Biochemist: The target is the antibiotic biosynthesis monooxygenase from Phaeobacter italicus, possibly one domain of it.
Target sequence: MWCKTNSEPQRESTVQEAIIVTIKPIRETREALISMLKGMIRKTQDFPGCLTARFLDSQDRKELVIFQVWDSSEALEAYLTWRAERGDFMQINDYIEEEQVFRTYSVLV
Starting nanobody, numbered straight along the chain: QVQLVESGGGLVQAGGSLRLSCAASGSTNNILRAGWYRQAPGKQRELVAAIAISGRINYADSVKGRFTLSRDNAKNTVYLQMNSLKPEDTAVYYCNVLSPSNYWGQGTQVTVSS
All structures and binding outcomes here come from computation, not from experiment. The starting nanobody is the first current lead. Is it improved by L32F in CDR1 together with L98I in CDR3?

Structural biologist: It appears not; predicted binding stays about the same, so the lead is unchanged. L32 packs against the target's L80 and F102, and F32 keeps both while adding F89. I98 rests on A84, just as L98 does. The binder's R33 loses its hydrogen bond to T81. Both mutations swap one greasy side chain for another, which probably explains the small effect.

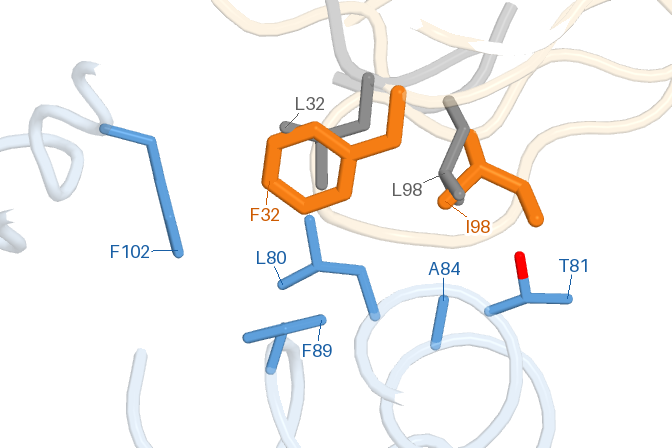
Close-up of L32F and L98I, with the old side chains gray, the new ones orange and the target's L80, T81, A84, F89 and F102 blue. In every panel, a dashed line is a polar contact in that particular model; only those that persist from model to model count as bonds in the text.

Biochemist: Explain what Y103V, in CDR3, does to the binding of the current lead.

Structural biologist: It is predicted to enhance binding by a large margin, and V103 is carried forward. The contacts don't really say why. Neither Y103 nor V103 holds a steady contact with the target. Elsewhere, the binder's I53 gains packing on L76 and E77, while A52 loses its packing on E77.

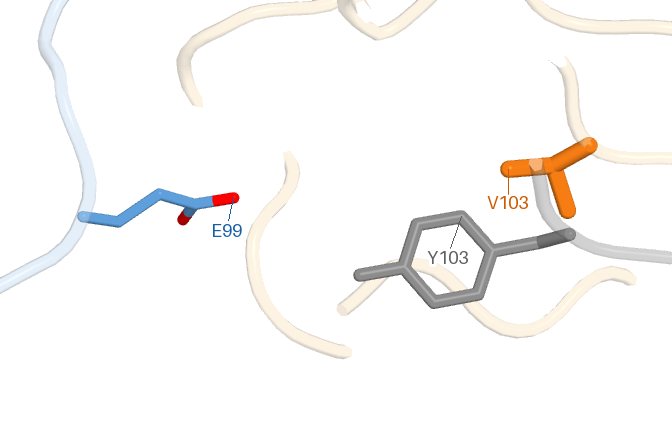
Close-up of Y103V, with the target's E99 drawn.

Biochemist: Is it correct to say that the candidate with S27G in CDR1 and P100V in CDR3 outperforms the current lead in binding the target?

Structural biologist: Correct, according to the predictions; it is plainly better and becomes the lead. P100 packs on the target's F89 and F102. V100 keeps both and adds M90 and E99. Nearby, L98 gains packing on L80, and N102 on E85. Residue 27 makes only slight contact with E99 before and after. The new contacts therefore point towards V100, but the two mutations are not separated here.

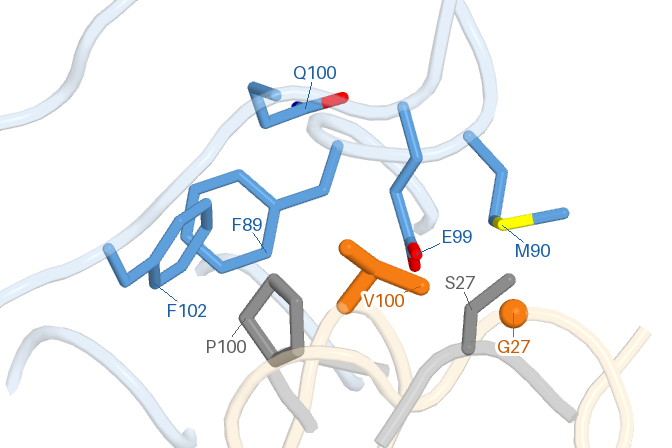
Close-up of P100V and S27G, with the target's F89, M90, E99, Q100 and F102 drawn.

Biochemist: Would one anticipate the I53L candidate, changed in CDR2, to bind the target less well than the current lead?

Structural biologist: Yes, weaker binding is predicted, and I53 stays. It packs on L76, E77 and T104 of the target; L53 keeps L76 and T104 but loses E77. Other contacts shift too: V100 loses M90, N102 loses E85, and N29 replaces N30 in hydrogen bonding to the backbone of F102. Leucine is as greasy as isoleucine, so the difference in shape is the likelier cause.

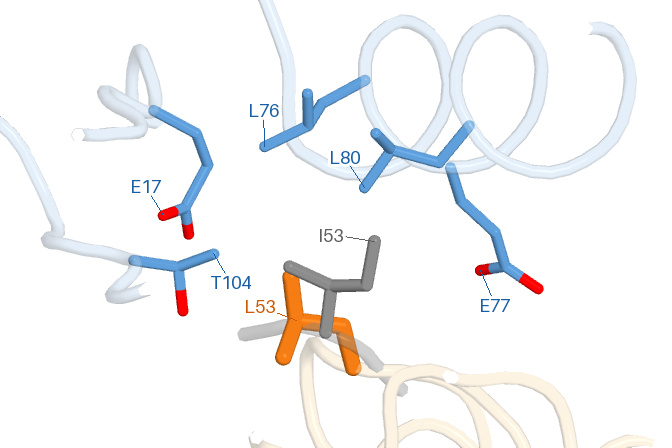
Close-up of I53L, with the target's E17, L76, E77, L80 and T104 drawn.

Biochemist: How should the candidate with G27N in CDR1 and S99I in CDR3 be ranked against the current lead?

Structural biologist: Far below it, by prediction, so neither mutation is kept. In the lead, G27 grazes E99, and S99 grazes F89 and F102. With both changed, the model gives no binding arrangement reliable enough to interpret, so the contacts can't explain the drop or show which mutation matters more.

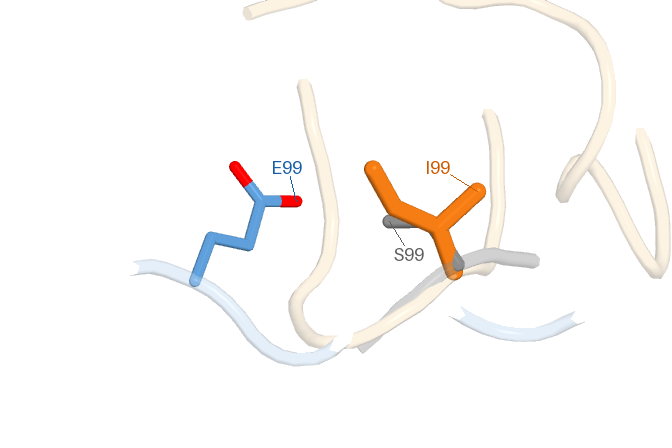
Close-up of S99I, with the target's E99 drawn.

Biochemist: Relative to the current lead, would L98V, in CDR3, be expected to raise or lower binding to the target?

Structural biologist: Lower it, and by a lot, according to the model; L98 remains. L98 packs on the target's L80, whereas V98 packs on T81 instead. The binder's I53 also loses L76 and E77. Two gains don't make up for this: T28 hydrogen bonds to E99, and L32 packs on F89. Valine is shorter than leucine, which may be why L80 is lost.

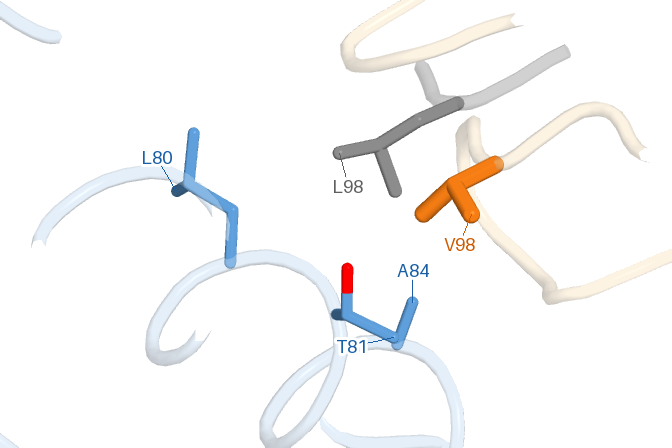
Close-up of L98V, with the target's L80, T81 and A84 drawn.

Biochemist: Is the binder improved by N30I, in CDR1?

Structural biologist: It appears not; predicted binding worsens greatly, and N30 is retained. The N30 side chain hydrogen bonds to the backbone of the target's F102. I30 packs on F102 instead, and its hydrocarbon side chain cannot form hydrogen bonds, a likely reason for the loss. V100 also gives up E99, although T28 gains a hydrogen bond to E99 and L98 gains packing on T81.

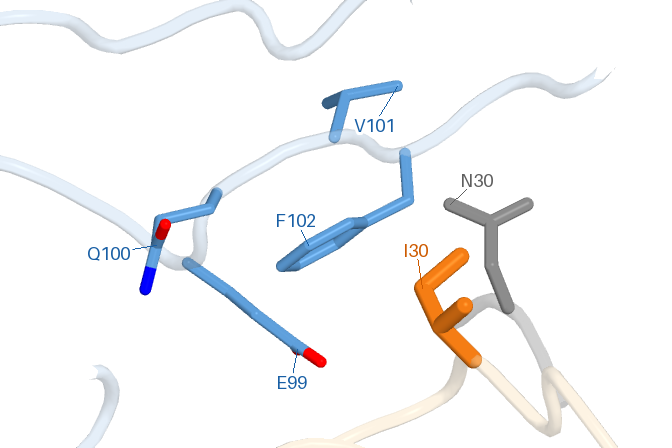
Close-up of N30I, with the target's E99, Q100, V101 and F102 drawn.

Biochemist: Explain what S54N in CDR2 and S101A in CDR3 do together to the binding of the current lead.

Structural biologist: Together they are predicted to enhance it plainly, and both are carried forward. S54 only grazes the target's E17 and S73, while N54 hydrogen bonds to S73 and packs on it. Residue 101 lightly touches A84 either way. I53 exchanges T104 for S73, and L98 adds T81. Asparagine's longer polar side chain may help it engage S73, but the pair was not split, so N54 can't take sole credit.

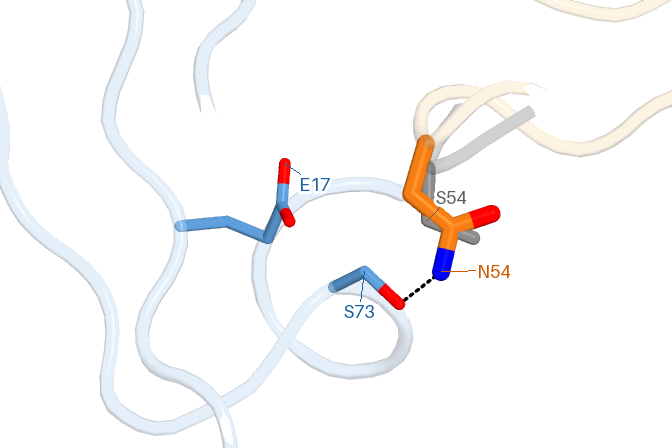
Close-up of S54N, with the target's E17 and S73 drawn.

Biochemist: Is it correct to say that the candidate with R33Y in CDR1 and N102S in CDR3 outperforms the current lead?

Structural biologist: Incorrect; it is predicted to underperform by a wide margin, and the lead stands. R33 packs on the target's E77, forms a salt bridge with it and hydrogen bonds to T81. Y33 keeps only the packing. N102 hydrogen bonds to E85 and packs on it, whereas S102 merely grazes A84. V100 also loses F89 and M90. Losing arginine's positive charge opposite E77 probably hurts, though the share due to each mutation is unknown.

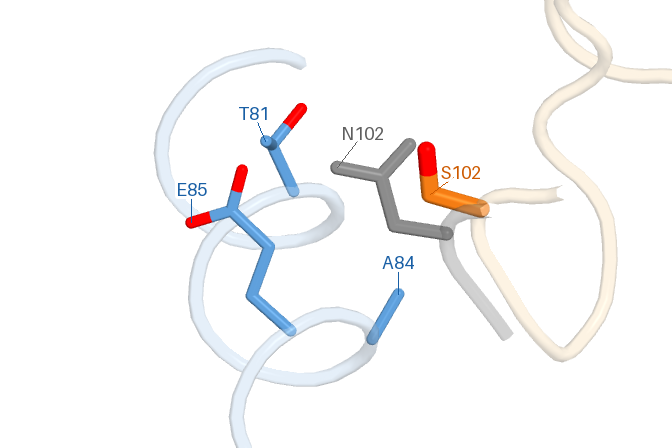
Close-up of N102S, with the target's T81, A84 and E85 drawn.

Biochemist: Would one anticipate the V103Y candidate, which restores the starting residue in CDR3, to bind the target less well than the current lead?

Structural biologist: No; plainly better binding is predicted, and Y103 is carried forward. V103 has no steady target contact, and Y103 only grazes M90. I53 gains a hydrogen bond from its backbone to E77 but loses packing on S73. The opposite swap was favored earlier, so the preference at 103 seems to depend on the rest of the binder. These contacts don't explain the reversal.

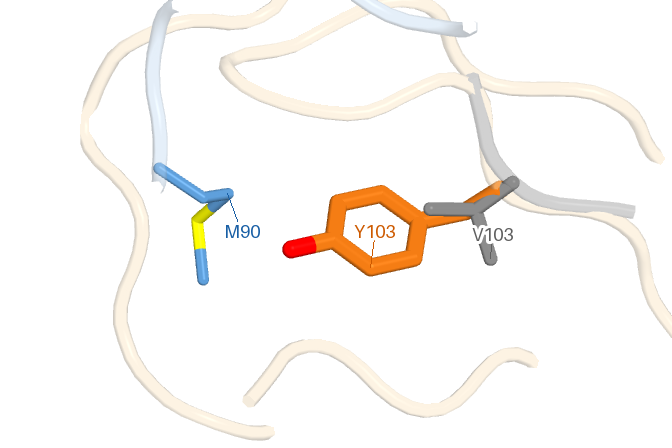
Close-up of V103Y, with the target's M90 drawn.

Biochemist: How should the candidate with I53V in CDR2 and L98Y in CDR3 be ranked against the current lead?

Structural biologist: Far below it, by prediction; I53 and L98 stay. I53 packs on the target's L76 and E77, with backbone hydrogen bonds to E77 and T104, and L98 packs on L80 and T81. The changed binder has no reliably modelled placement, so there are no new contacts to compare and no way to divide the blame.

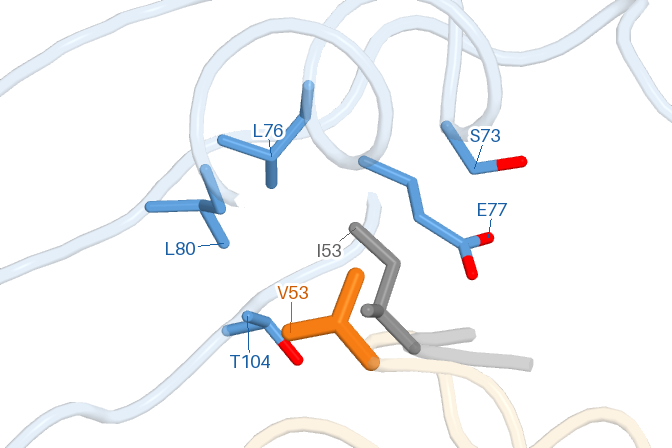
Close-up of I53V, with the target's S73, L76, E77, L80 and T104 drawn.

Biochemist: Relative to the current lead, would I53V in CDR2 with V100E in CDR3 be expected to raise or lower binding?

Structural biologist: Lower it, very substantially, in the predictions, so the lead is unchanged. V53 keeps its backbone hydrogen bond to E77 and its packing there, and adds L80, but loses L76 and the bond to T104. V100 packs on F89, M90, E99 and F102; E100 keeps only M90. A negative charge suits neither those greasy residues nor the target's own acidic E99, a plausible part of the loss. I53V may contribute as well.

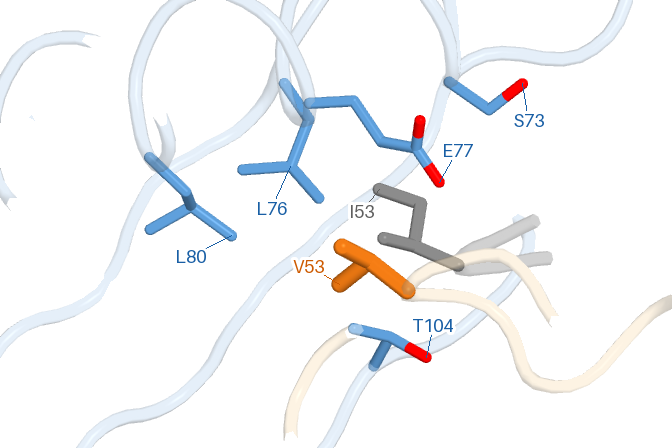
Close-up of I53V in the candidate that also carries V100E, with the target's S73, L76, E77, L80 and T104 drawn.

Biochemist: Is the binder improved by T28K and R33H, both in CDR1?

Structural biologist: It appears not; predicted binding is far worse, and both original residues stay. T28 hydrogen bonds to the target's E99, while K28 only packs on it. H33 still packs on E77 and hydrogen bonds to it, but the salt bridge and the bond to T81 are gone. N30 also loses its side-chain hydrogen bonds to E99 and the F102 backbone. Histidine is less reliably charged than arginine, which may weaken the pairing with E77, but the mutations came together.

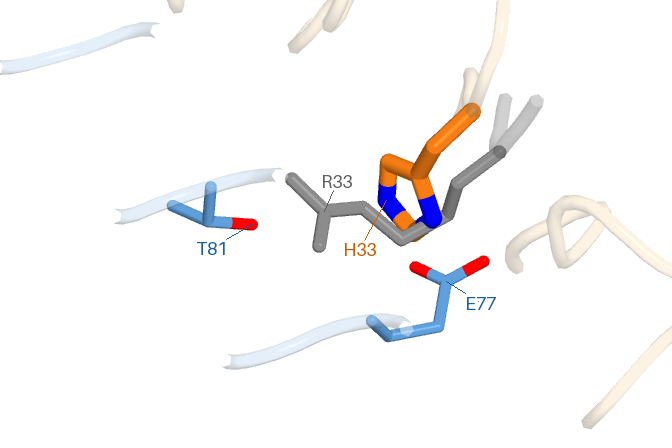
Close-up of R33H, with the target's E77 and T81 drawn.

Biochemist: Explain what L98F, in CDR3, does to the binding of the current lead.

Structural biologist: It is predicted to impair binding severely, so L98 stays. F98 keeps the packing of L98 on the target's L80 and T81, and even adds A84. Yet I53 loses its backbone hydrogen bond to E77, and N102 loses both its hydrogen bond to E85 and its packing there. Perhaps the bulkier ring fits only at its neighbors' expense.

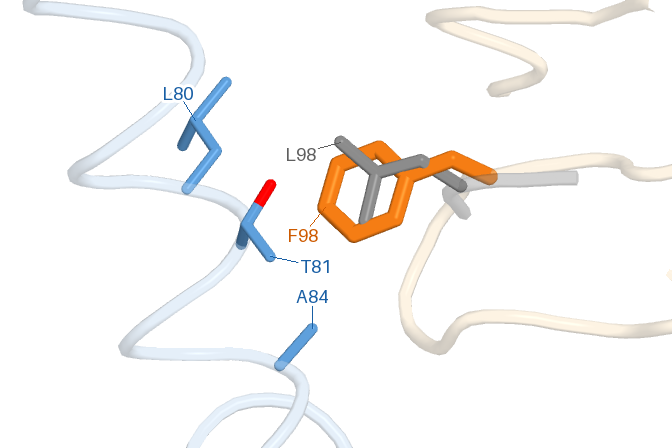
Close-up of L98F, with the target's L80, T81 and A84 drawn.

Biochemist: Is it correct to say that the candidate with T28H in CDR1 and V100A in CDR3 outperforms the current lead?

Structural biologist: Incorrect; it is predicted to fall far short, and the lead stands. H28 keeps the hydrogen bond to the target's E99 and adds packing. A100, however, only grazes A84, F89 and M90, where V100 packs on F89, M90, E99 and F102. N30 loses its hydrogen bond to E99, and L98 loses L80. Alanine's small side chain probably leaves too little surface for packing, though T28H isn't cleared of blame.

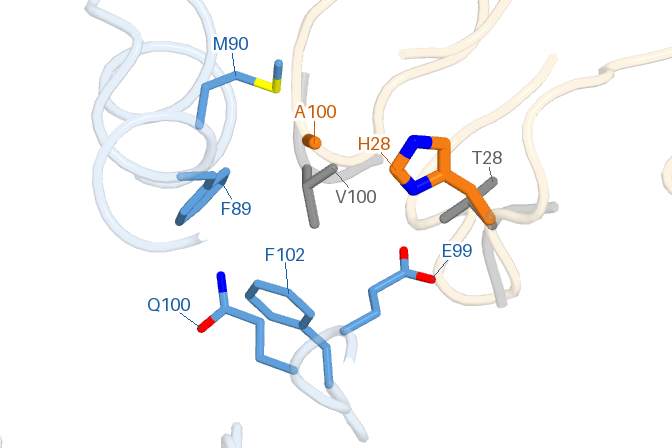
Close-up of V100A and T28H, with the target's F89, M90, E99, Q100 and F102 drawn.

Biochemist: Would one anticipate the V100P candidate, with the starting residue back in CDR3, to bind the target less well than the current lead?

Structural biologist: Yes, much weaker binding is predicted, and V100 stays. P100 keeps F89 and F102 but loses M90 and E99, and the whole binder shifts on the target. N30 loses its hydrogen bonds to E99 and to the backbones of Q100 and F102; N29 takes over the two backbone bonds. Proline's rigidity may favor a different loop shape. Here the mutation stands alone, so the predicted loss belongs to it.

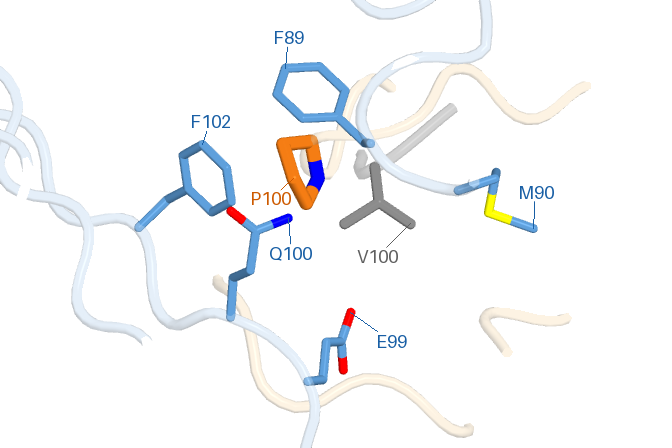
Close-up of V100P, with the target's F89, M90, E99, Q100 and F102 drawn.

Biochemist: Which design is the overall best, and how does it differ from the start?

Structural biologist: It is the lead that emerged with V103Y, predicted to bind far better than the starting nanobody. It differs by S27G, S54N, P100V and S101A, with Y103 back as it began.
Final sequence: QVQLVESGGGLVQAGGSLRLSCAASGGTNNILRAGWYRQAPGKQRELVAAIAINGRINYADSVKGRFTLSRDNAKNTVYLQMNSLKPEDTAVYYCNVLSVANYWGQGTQVTVSS

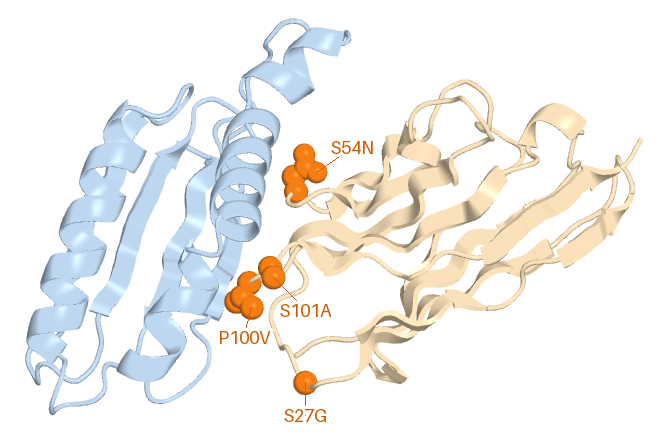
The whole final complex, with the target pale blue, the binder pale orange and the side chains that differ from the start shown as orange spheres.

Biochemist: So what does this target want from a binder?

Structural biologist: The predictions favor a snug greasy core with polar and charged contacts around it. At 100, valine suits F89, M90, E99 and F102; proline alone is much worse, and alanine and glutamate fail in pairs. At 98, keep leucine against L80 and T81: valine and phenylalanine each fail alone, although isoleucine was tolerated in the starting design alongside L32F. At 53, isoleucine is favored over leucine, and both pairs containing valine do badly.

Around that core, N30 should keep a side chain that can hydrogen bond to the target's backbone near F102. R33 offers a positive charge to E77, and both pairs that replace it lose heavily. N102 facing E85 and N54 facing S73 look useful, but each was tested only alongside another mutation. The same doubt covers T28 near E99, as well as G27 and A101. R56 forms a salt bridge with E12 in the final model, but was never varied.

What to avoid is trimming or enlarging residue 98, putting a negative charge at 100, or giving up the charge at 33. Position 103 should be retested whenever its surroundings change, since its predicted preference reversed.